# Editing an antibody Fv against a bacterial Aha1-like protein

The target was a bacterial Activator of Hsp90 ATPase homologue 1/2-like C-terminal domain-containing protein: MTATSADAAMIADRAIYEVFIEAPIHTVWDTLVKTDEALPFFFGAVCDTVDGLKPGKPMRMITPNRKFASVVGEVLEFSPPHRYAHTLKFTQYEDAPCTVIYELAEIDGGTRFRLITENVPAGTKTEKSMVPGGKFITENLKALVETGKPRFSGRMVMMLGPVMALFTPAQCRLDHWPLVEPTLEMPTPEKETPHG

The starting binder paired heavy (HC) and light (LC) variable domains: VH: QVQLVQSGAEVKKPGSSVKVSCKASGYTFIMSSINWVRQAPGQGLEWMGRISPLFDYTDYNGKFKGRVTITADKSTSTAYMELSSLRSEDTAVYYCARDYLWSWYLDYWGQGTLVTVSS VL: DIVMTQTPLSLPVTPGEPASISCRSSKSLRISKGKYALYWYLQKPGQSPQLLIYQASKRASGVPDRFSGSGSGTDFTLKISRVEAEDVGVYYCAQSLGLTDTFGGGTKVEIK

The two are predicted to dock like this:
Amino acid sequence: MTATSADAAMIADRAIYEVFIEAPIHTVWDTLVKTDEALPFFFGAVCDTVDGLKPGKPMRMITPNRKFASVVGEVLEFSPPHRYAHTLKFTQYEDAPCTVIYELAEIDGGTRFRLITENVPAGTKTEKSMVPGGKFITENLKALVETGKPRFSGRMVMMLGPVMALFTPAQCRLDHWPLVEPTLEMPTPEKETPHG
Amino acid sequence: QVQLVQSGAEVKKPGSSVKVSCKASGYTFIMSSINWVRQAPGQGLEWMGRISPLFDYTDYNGKFKGRVTITADKSTSTAYMELSSLRSEDTAVYYCARDYLWSWYLDYWGQGTLVTVSS
Amino acid sequence: DIVMTQTPLSLPVTPGEPASISCRSSKSLRISKGKYALYWYLQKPGQSPQLLIYQASKRASGVPDRFSGSGSGTDFTLKISRVEAEDVGVYYCAQSLGLTDTFGGGTKVEIK
């Protein structure tokens, strides 16, 4: 019996964060899925991949100095310019991963952007982080696309990133979270992320 | 020196609202969240919610069913907590407290504001 | 909400003797290896609460080393190795893991 099996069975309600972005869908999409540069709407992190965002392939969100990973995950769906989904695990927590889904639709005058969270473990630091995170991402993406600049919060996170890195736990070091491409012998969840 | 200075005691009638202020000094206001915690006479501590001024984000204890509104004014380094539809059981000392650098623990507390709800 | 249960509710002590306060949570407070979302506060008579211990075991700045915190999972303990007169007050454990922060019911430490 694992120590957290009963706790791991509790899942938070599905959440949706929605904004309307006055820009073409491809402009919003291209901004959302950029790799190898800092994303103000994703807390100043860089989306790092081996070979691009592809279903079944790993991704991680890393600091620009490439010393830490804050998020690790696997791409579940990637259907430009409408839908992108990946798993999300915060490297500083021992919580089960959750799912993040981005949905884009063209509507009159722009793009409806939705960030959807699913399978968030209830009563965890992950849940506590996902709620403000969803708001931060959607509002800063909207501002960045519409004006060329993130909101004040995104600008401050970009400026403060190097200072905040001094407080980043050692368990988040990049070398602890390698990008592991799918193989015929994938690591089992029971060895790295036990299930109840 | 870090200080959180709260507005003075208030006496209110049931059904009215109260707005308590918390002025911060001695640190960079946007580098922390301000939390509100109350303590009814002879009782323990009850967390009401928090605001992160940098992220313009608020977080509430659902027990209050939307009766609590927490705001902040970055230009004056002041947080506010408004509790509406007051009841006699809302009589308490209301504290503001800081969690610096989003540490999730409350390292400095205001002096408290007694709110008395009576007819 | 995560329920925090403190024992004892009242703890009369003689100065110089040790004291021990227990806190139990309804859910594991583990964040990661060695890190717990568990905190201890002291409210001295007539004062606002003050932070004593964070992350279950780390002393806040200015807190004497006679205070120590320990525990893991759902069971946590605050110990005072030698109680002094200035240590009287109500001790609260608290958690910040869930969406709603919650406190234990308090343990009143007083000189007998």
């Amino acid at each position: 019996m694992t120590a957290t099996s009963a706790d791991a069975a509790m899942i938070a309600d599905r959440a949706i964060y929605e904004v309307f972005i006055e820009a073409p869908i491809h402009t919003v999409w291209d901004t959302l899925v950029k790799t190898d540069e800092a994303l103000p709407f994703f807390f100043g992190a860089v989306c790092d991949t081996v070979d691009g965002l592809k279903p079944g392939k790993p991704m991680r969100m890393i600091t620009p100095n490439r010393k830490f990973a804050s998020v690790v995950g696997e791409v579940l769906e990637f259907s430009p310019p409408h839908r992108y989904a990946h798993t999300l695990k915060f490297t500083q927590y021992e919580d089960a991963p959750c799912t993040v889904i981005y949905e884009l639709a063209e509507i009159d005058g722009g793009t409806r952007f939705r960030l959807i969270t699913e399978n968030v473990p209830a009563g965890t630091k992950t849940e506590k982080s996902m709620v403000p995170g969803g708001k931060f991402i959607t509002e800063n993406l909207k501002a960045l696309v519409e004006t060329g600049k993130p909101r004040f919060s995104g600008r401050m996170v970009m400026m403060l990133g190097p200072v905040m890195a001094l407080f980043t736990p050692a368990q988040c070091r990049l070398d602890h979270w390698p990008l592991v491409e799918p193989t015929l012998e994938m690591p089992t969840p029971e060895k790295e992320t036990p299930h109840g | 020196q870090v200080q959180l200075v709260q507005s003075g005691a208030e006496v209110k009638k049931p059904g009215s609202s109260v707005k308590v202020s918390c002025k911060a000094s001695g640190y960079t206001f946007i580098m922390s969240s301000i939390n509100w915690v109350r303590q009814a006479p002879g009782q323990g501590l009850e967390w009401m919610g928090r605001i992160s001024p940098l992220f313009d984000y608020t977080d509430y204890n659902g027990k209050f069913k939307g009766r609590v509104t927490i705001t902040a004014d970055k230009s004056t380094s002041t947080a506010y907590m408004e509790l509406s539809s007051l009841r006699s059981e809302d009589t308490a000392v209301y504290y503001c407290a800081r969690d610096y650098l989003w540490s999730w623990y409350l390292d400095y507390w205001g002096q408290g504001t007694l709110v008395t709800v009576s007819s | 909400d995560i329920v925090m249960t403190q024992t004892p509710l009242s703890l009369p002590v003689t100065p110089g003797e040790p004291a021990s306060i227990s806190c139990r949570s309804s859910k594991s407070l583990r964040i990661s290896k060695g890190k717990y979302a568990l905190y201890w506060y002291l409210q001295k008579p007539g004062q606002s609460p003050q932070l004593l211990i964070y992350q279950a075991s780390k002393r806040a700045s200015g807190v004497p080393d006679r205070f120590s915190g320990s525990g893991s999972g759902t069971d946590f303990t605050l110990k005072i190795s030698r109680v002094e007169a200035e240590d009287v007050g109500v001790y609260y454990c608290a958690q910040s893991l869930g969406l709603t922060d919650t406190f234990g019911g308090g343990t009143k430490v007083e000189i007998k």

The site had a hydrophobic side, including F136, F152, M156, V157, L160, M164 and F167, which faced the HC loops. Its polar side, including E94, K125, E127 and K128, mostly faced the LC loops.

Numbering runs sequentially along each chain, and residues without an HC or LC label belong to the target. All structures and binding outcomes here were computed, and none came from an assay.

## Round 1: LC S28G + LC L99I

LC S28 had no persistent target contact, while LC L99 lay against E127 and K128. The variant's affinity was estimated to be higher than that of the starting binder, and it became the working design.

LC G28 also stayed clear of the target, LC I99 kept only E127, and LC S96 gained a hydrogen bond to K128. The loops may have settled more favorably, but neither edit could be credited alone.

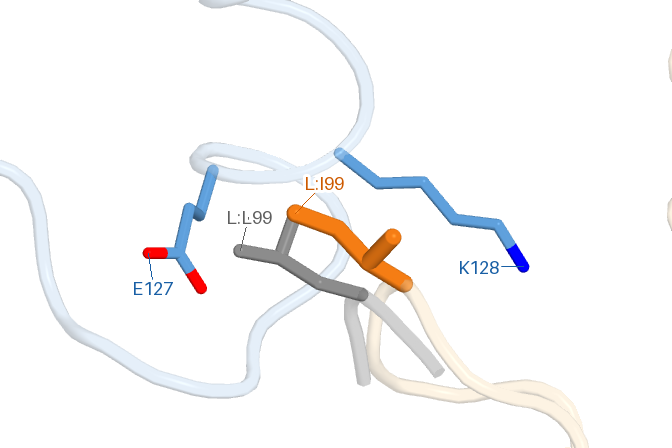
LC L99I beside E127 and K128, with the old side chain gray, the new one orange and target residues blue. Each close-up shows one of several predicted models, with close polar atoms joined by dashes; the text goes by what most predictions agree on, which may be fewer bonds.

## Round 2: HC Y57L

HC Y57 rested on V131 and P132. The variant's predicted grip was far looser than before, and the edit was dropped.

The complex could not be modelled reliably. Since leucine is also hydrophobic, the result suggested that this patch needed more than greasiness, perhaps tyrosine's broad ring, a shape that stacks well against proline.

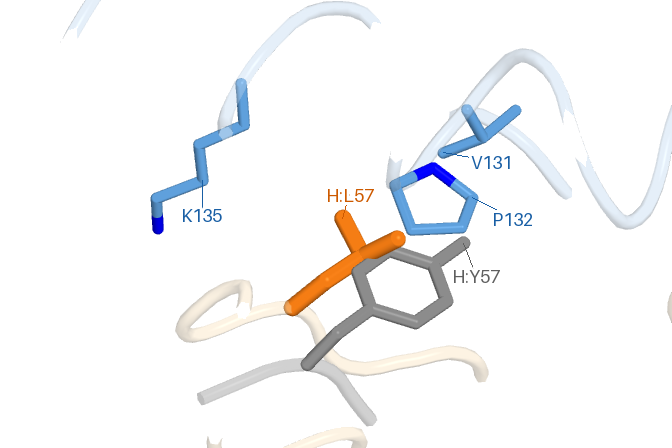
HC Y57L with V131, P132 and K135.

## Round 3: HC F55Y + LC G98S

HC F55 nestled among F43, F136 and V157, and LC G98 made a backbone hydrogen bond to K128. Put simply, the pair was predicted to make the binder stick much less tightly, and it was discarded.

HC Y55 kept both phenylalanines but lost V157. LC S98 retained the backbone bond and added contact with G123. A hydroxyl in a hydrophobic pocket, or loop strain from replacing glycine, could have been responsible.

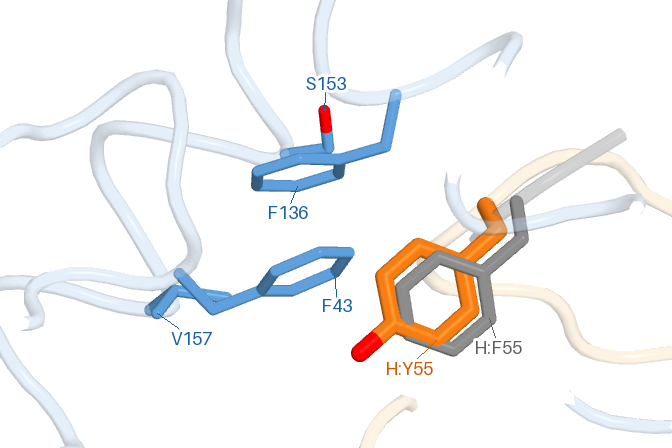
HC F55Y with F43, F136, S153 and V157.

## Round 4: HC Y57L + LC A37R

HC Y57 covered V131 and P132, whereas LC A37 only grazed K125. The computed verdict was a probable large impairment, so the working design stood.

No dependable binding geometry emerged. Arginine near K125 might have been repelled, but HC Y57L had already done comparable damage alone, leaving the effect of LC A37R unknown.

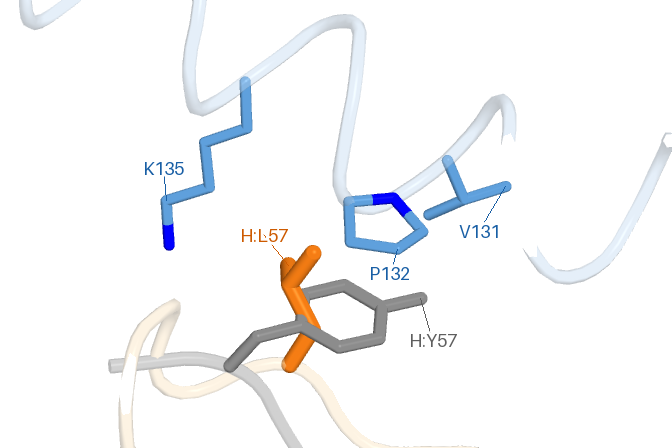
HC Y57L near V131, P132 and K135.

## Round 5: HC L54P + LC K27N

HC L54 touched F152, S153 and M156, and LC K27 hydrogen-bonded to the backbone of A122 and G123. The variant's affinity was estimated to be far lower than that of the working design, and neither edit was kept.

Its position on the target was uncertain. Proline could have distorted the HC loop, and asparagine may have been too short to replace lysine's reach.

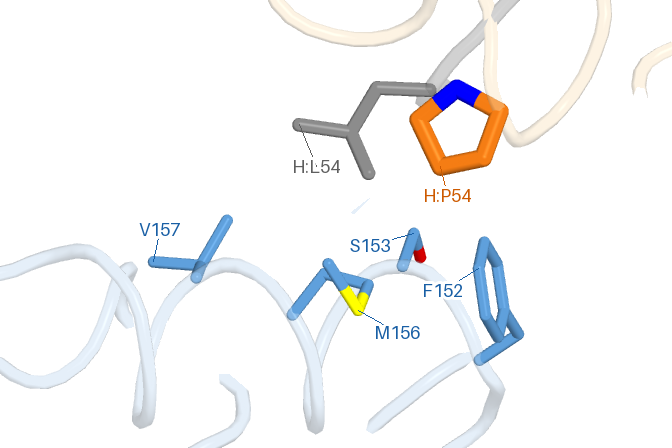
HC L54P, laid onto the earlier design's pose, with F152, S153, M156 and V157.

## Round 6: HC I30T + HC M31S

HC I30 leaned on F152 and M156, and HC M31 on L160. The modelled grip was much looser than before, and the pair was set aside.

Again the complex was too uncertain to read. Both edits put smaller, polar side chains opposite a hydrophobic surface, probably burying less of it, although their separate costs were unknown.

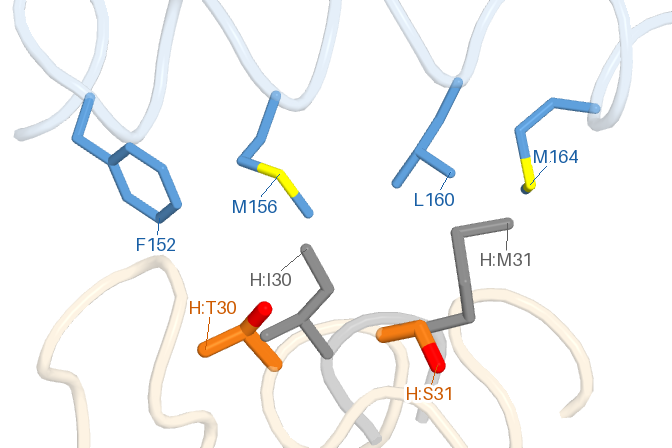
HC I30T + HC M31S with F152, M156, L160 and M164.

## Round 7: HC F55Y + HC Y57R

HC F55 sat against F43, F136 and V157, next to HC Y57 on V131 and P132. Put simply, the binder was expected to stick far less tightly, and the working design stayed unchanged.

No trustworthy pose was found. Adding a hydroxyl and a charge at these nonpolar patches plausibly spoiled the fit, consistent with earlier variants at both positions.

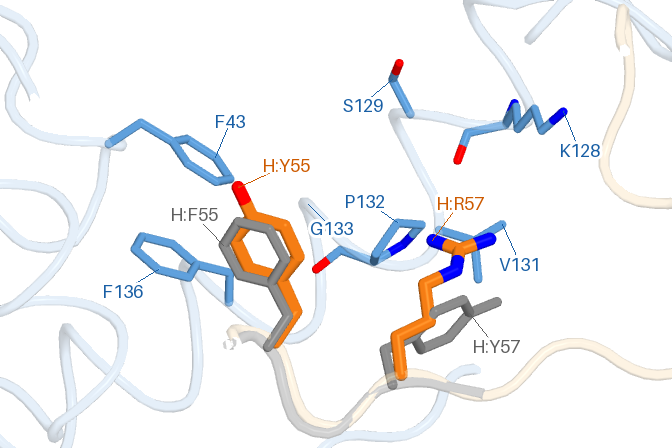
HC F55Y + HC Y57R, laid onto the earlier design's pose, with F43, K128, V131, P132 and F136 among the target residues.

## Round 8: LC I99R

LC I99 contacted only E127. The prediction for this edit was a probable improvement, and it entered the working design.

LC R99 extended along E127, K128 and V131. Its long, flexible side chain likely covered surface that the shorter isoleucine missed. The positive charge may also have suited E127, although no salt bridge appeared.

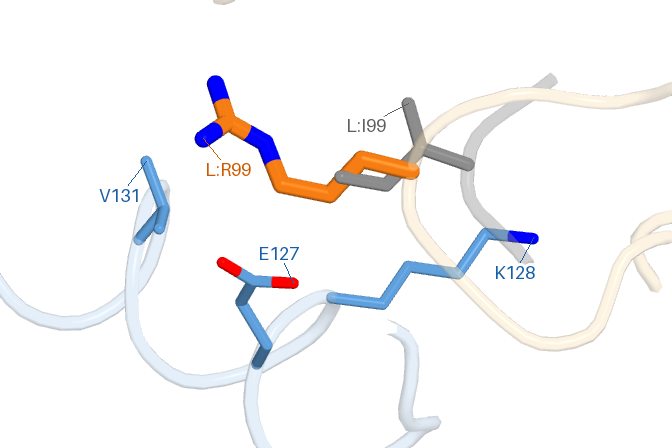
LC I99R with E127, K128 and V131.

## Round 9: HC D56L + LC R99Y

HC D56 held K135 through a salt bridge and a backbone hydrogen bond, while LC R99 spanned E127, K128 and V131. The variant's estimated affinity fell far below that of the working design, so both edits were dropped.

Its contacts could not be assigned with confidence. Leucine could not pair with the charge on K135, and tyrosine lacked arginine's flexibility; either might have mattered.

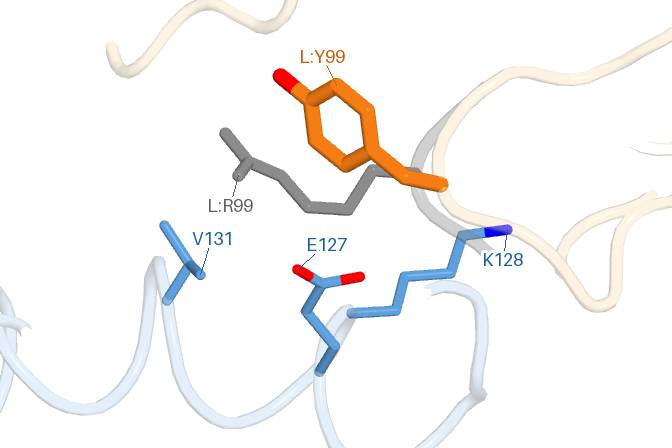
LC R99Y, laid onto the earlier design's pose, with E127, K128 and V131.

## Round 10: HC S103L + LC S96D

HC S103 had no lasting target contact. LC S96 made backbone hydrogen bonds to K125 and K128, and its side chain also bonded to K128. The predicted grip was tighter than before, and both edits were carried forward.

HC L103 reached F167, and HC W104 traded its contact with K128 for F167. LC D96 kept the backbone bonds and added salt bridges to both lysines. Each edit matched the local chemistry, so either or both could have helped.

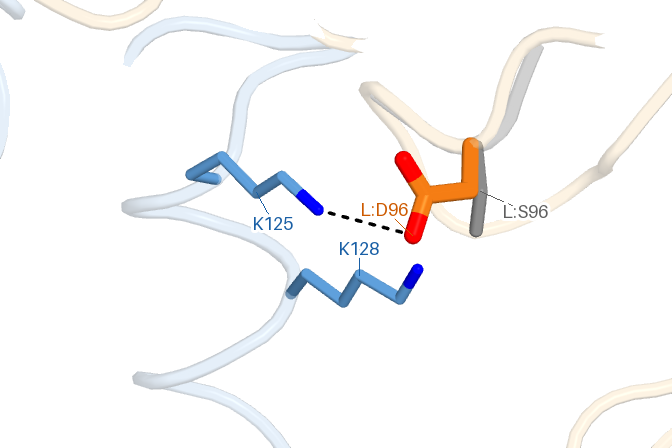
LC S96D with K125 and K128.

## Round 11: HC L101R

HC L101 lay against M164 and F167. Put simply, the edit was predicted to make the binder stick less tightly, and leucine was retained.

HC R101 found no stable partner, and HC W104 lost F167 as well. The charged side chain probably avoided this hydrophobic patch and unsettled the surrounding loop.

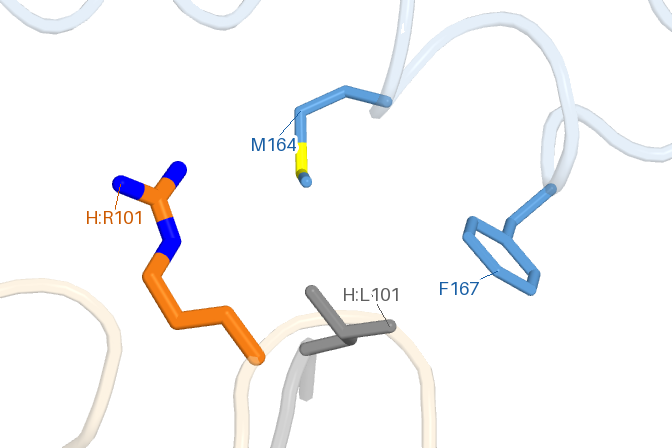
HC L101R with M164 and F167.

## Round 12: LC R30S

LC R30 formed a salt bridge with E94. In the prediction this edit was a probable wash, and the working design kept arginine.

LC S30 hydrogen-bonded to E94 instead, while LC S32 and LC K33 lost their contacts with it. The salt bridge apparently added little over a neutral bond, perhaps because water competed for the charges.

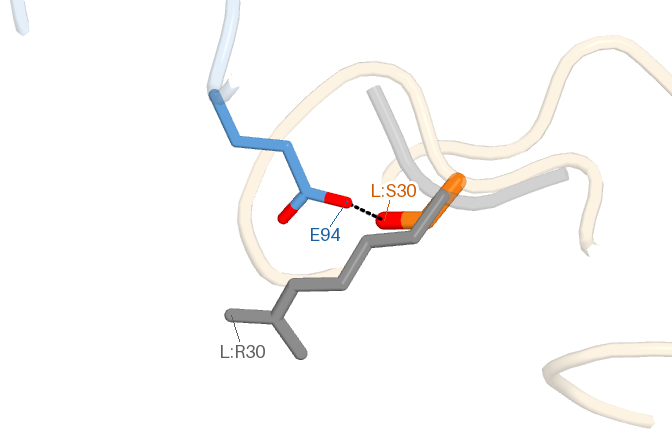
LC R30S with E94.

## Round 13: HC W104A + LC R99Y

HC W104 touched F167, and LC R99 ran along E127, K128 and V131. Affinity was estimated to be much lower than that of the working design, and the pair was rejected.

HC A104 merely brushed K125, and LC Y99 kept only E127. HC L101 lost M164, LC D96 its salt bridge to K128, and LC L97 its backbone bond to K125. Removing tryptophan's bulk may have loosened loops on both chains, but LC R99Y, also present in round 9, was equally suspect.

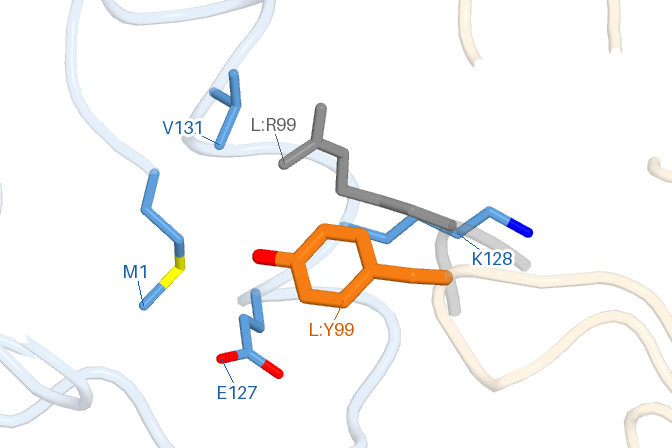
LC R99Y with M1, E127, K128 and V131, the old binder laid onto the new pose.

## Round 14: HC M31H + LC D96S

HC M31 contacted L160 and M164, and LC D96 formed salt bridges with K125 and K128. The computed grip was looser than before, and neither edit was adopted.

HC H31 kept only L160, and LC S96 retained hydrogen bonds without the salt bridges. HC L103 and HC W104 left F167. New contacts, HC F55 with V157, HC W102 with L160 and HC W104 with K125, apparently did not compensate. Lost charge pairing fitted round 10, but histidine could also have been responsible.

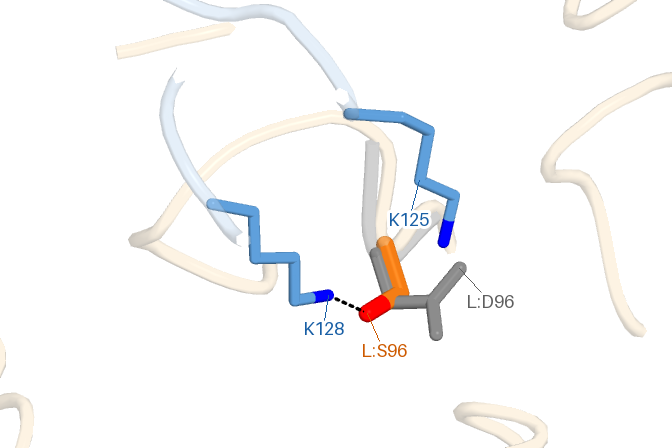
LC D96S with K125 and K128, the old binder laid onto the new pose.

## The final design

The best design came from round 10 and differed from the start by HC S103L + LC S28G + LC S96D + LC L99R. Its interface was modelled with confidence, and it was predicted to bind far better than the starting binder.

Its sequences were: VH: QVQLVQSGAEVKKPGSSVKVSCKASGYTFIMSSINWVRQAPGQGLEWMGRISPLFDYTDYNGKFKGRVTITADKSTSTAYMELSSLRSEDTAVYYCARDYLWLWYLDYWGQGTLVTVSS VL: DIVMTQTPLSLPVTPGEPASISCRSSKGLRISKGKYALYWYLQKPGQSPQLLIYQASKRASGVPDRFSGSGSGTDFTLKISRVEAEDVGVYYCAQDLGRTDTFGGGTKVEIK

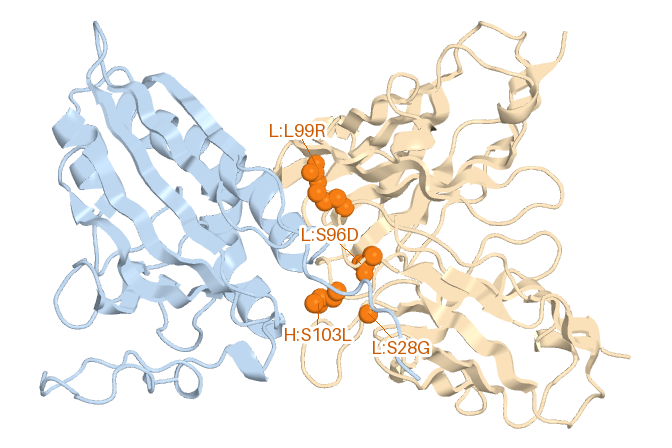
The final complex, with the target pale blue, the binder pale orange and side chains that differ from the start as orange spheres.

## What this target wants

On the hydrophobic side, the predictions favored tyrosine at HC 57 over V131 and P132, and leucine at HC 101 against M164 and F167. Both were tested by single edits. Combined edits pointed less firmly to phenylalanine at HC 55, nonpolar side chains at HC 30, 31 and 54, and leucine at HC 103 with tryptophan at HC 104 around F167.

On the polar side, they favored long, flexible arginine at LC 99. More tentatively, they favored aspartate at LC 96 facing K125 and K128, aspartate at HC 56 facing K135, and keeping LC K27 and LC G98. LC 30 accepted either arginine or serine beside E94.

The changes to avoid, by these predictions, were shrinking the aromatic side chains, putting polar or charged groups against the hydrophobic surface, and removing the acids that faced the target's lysines.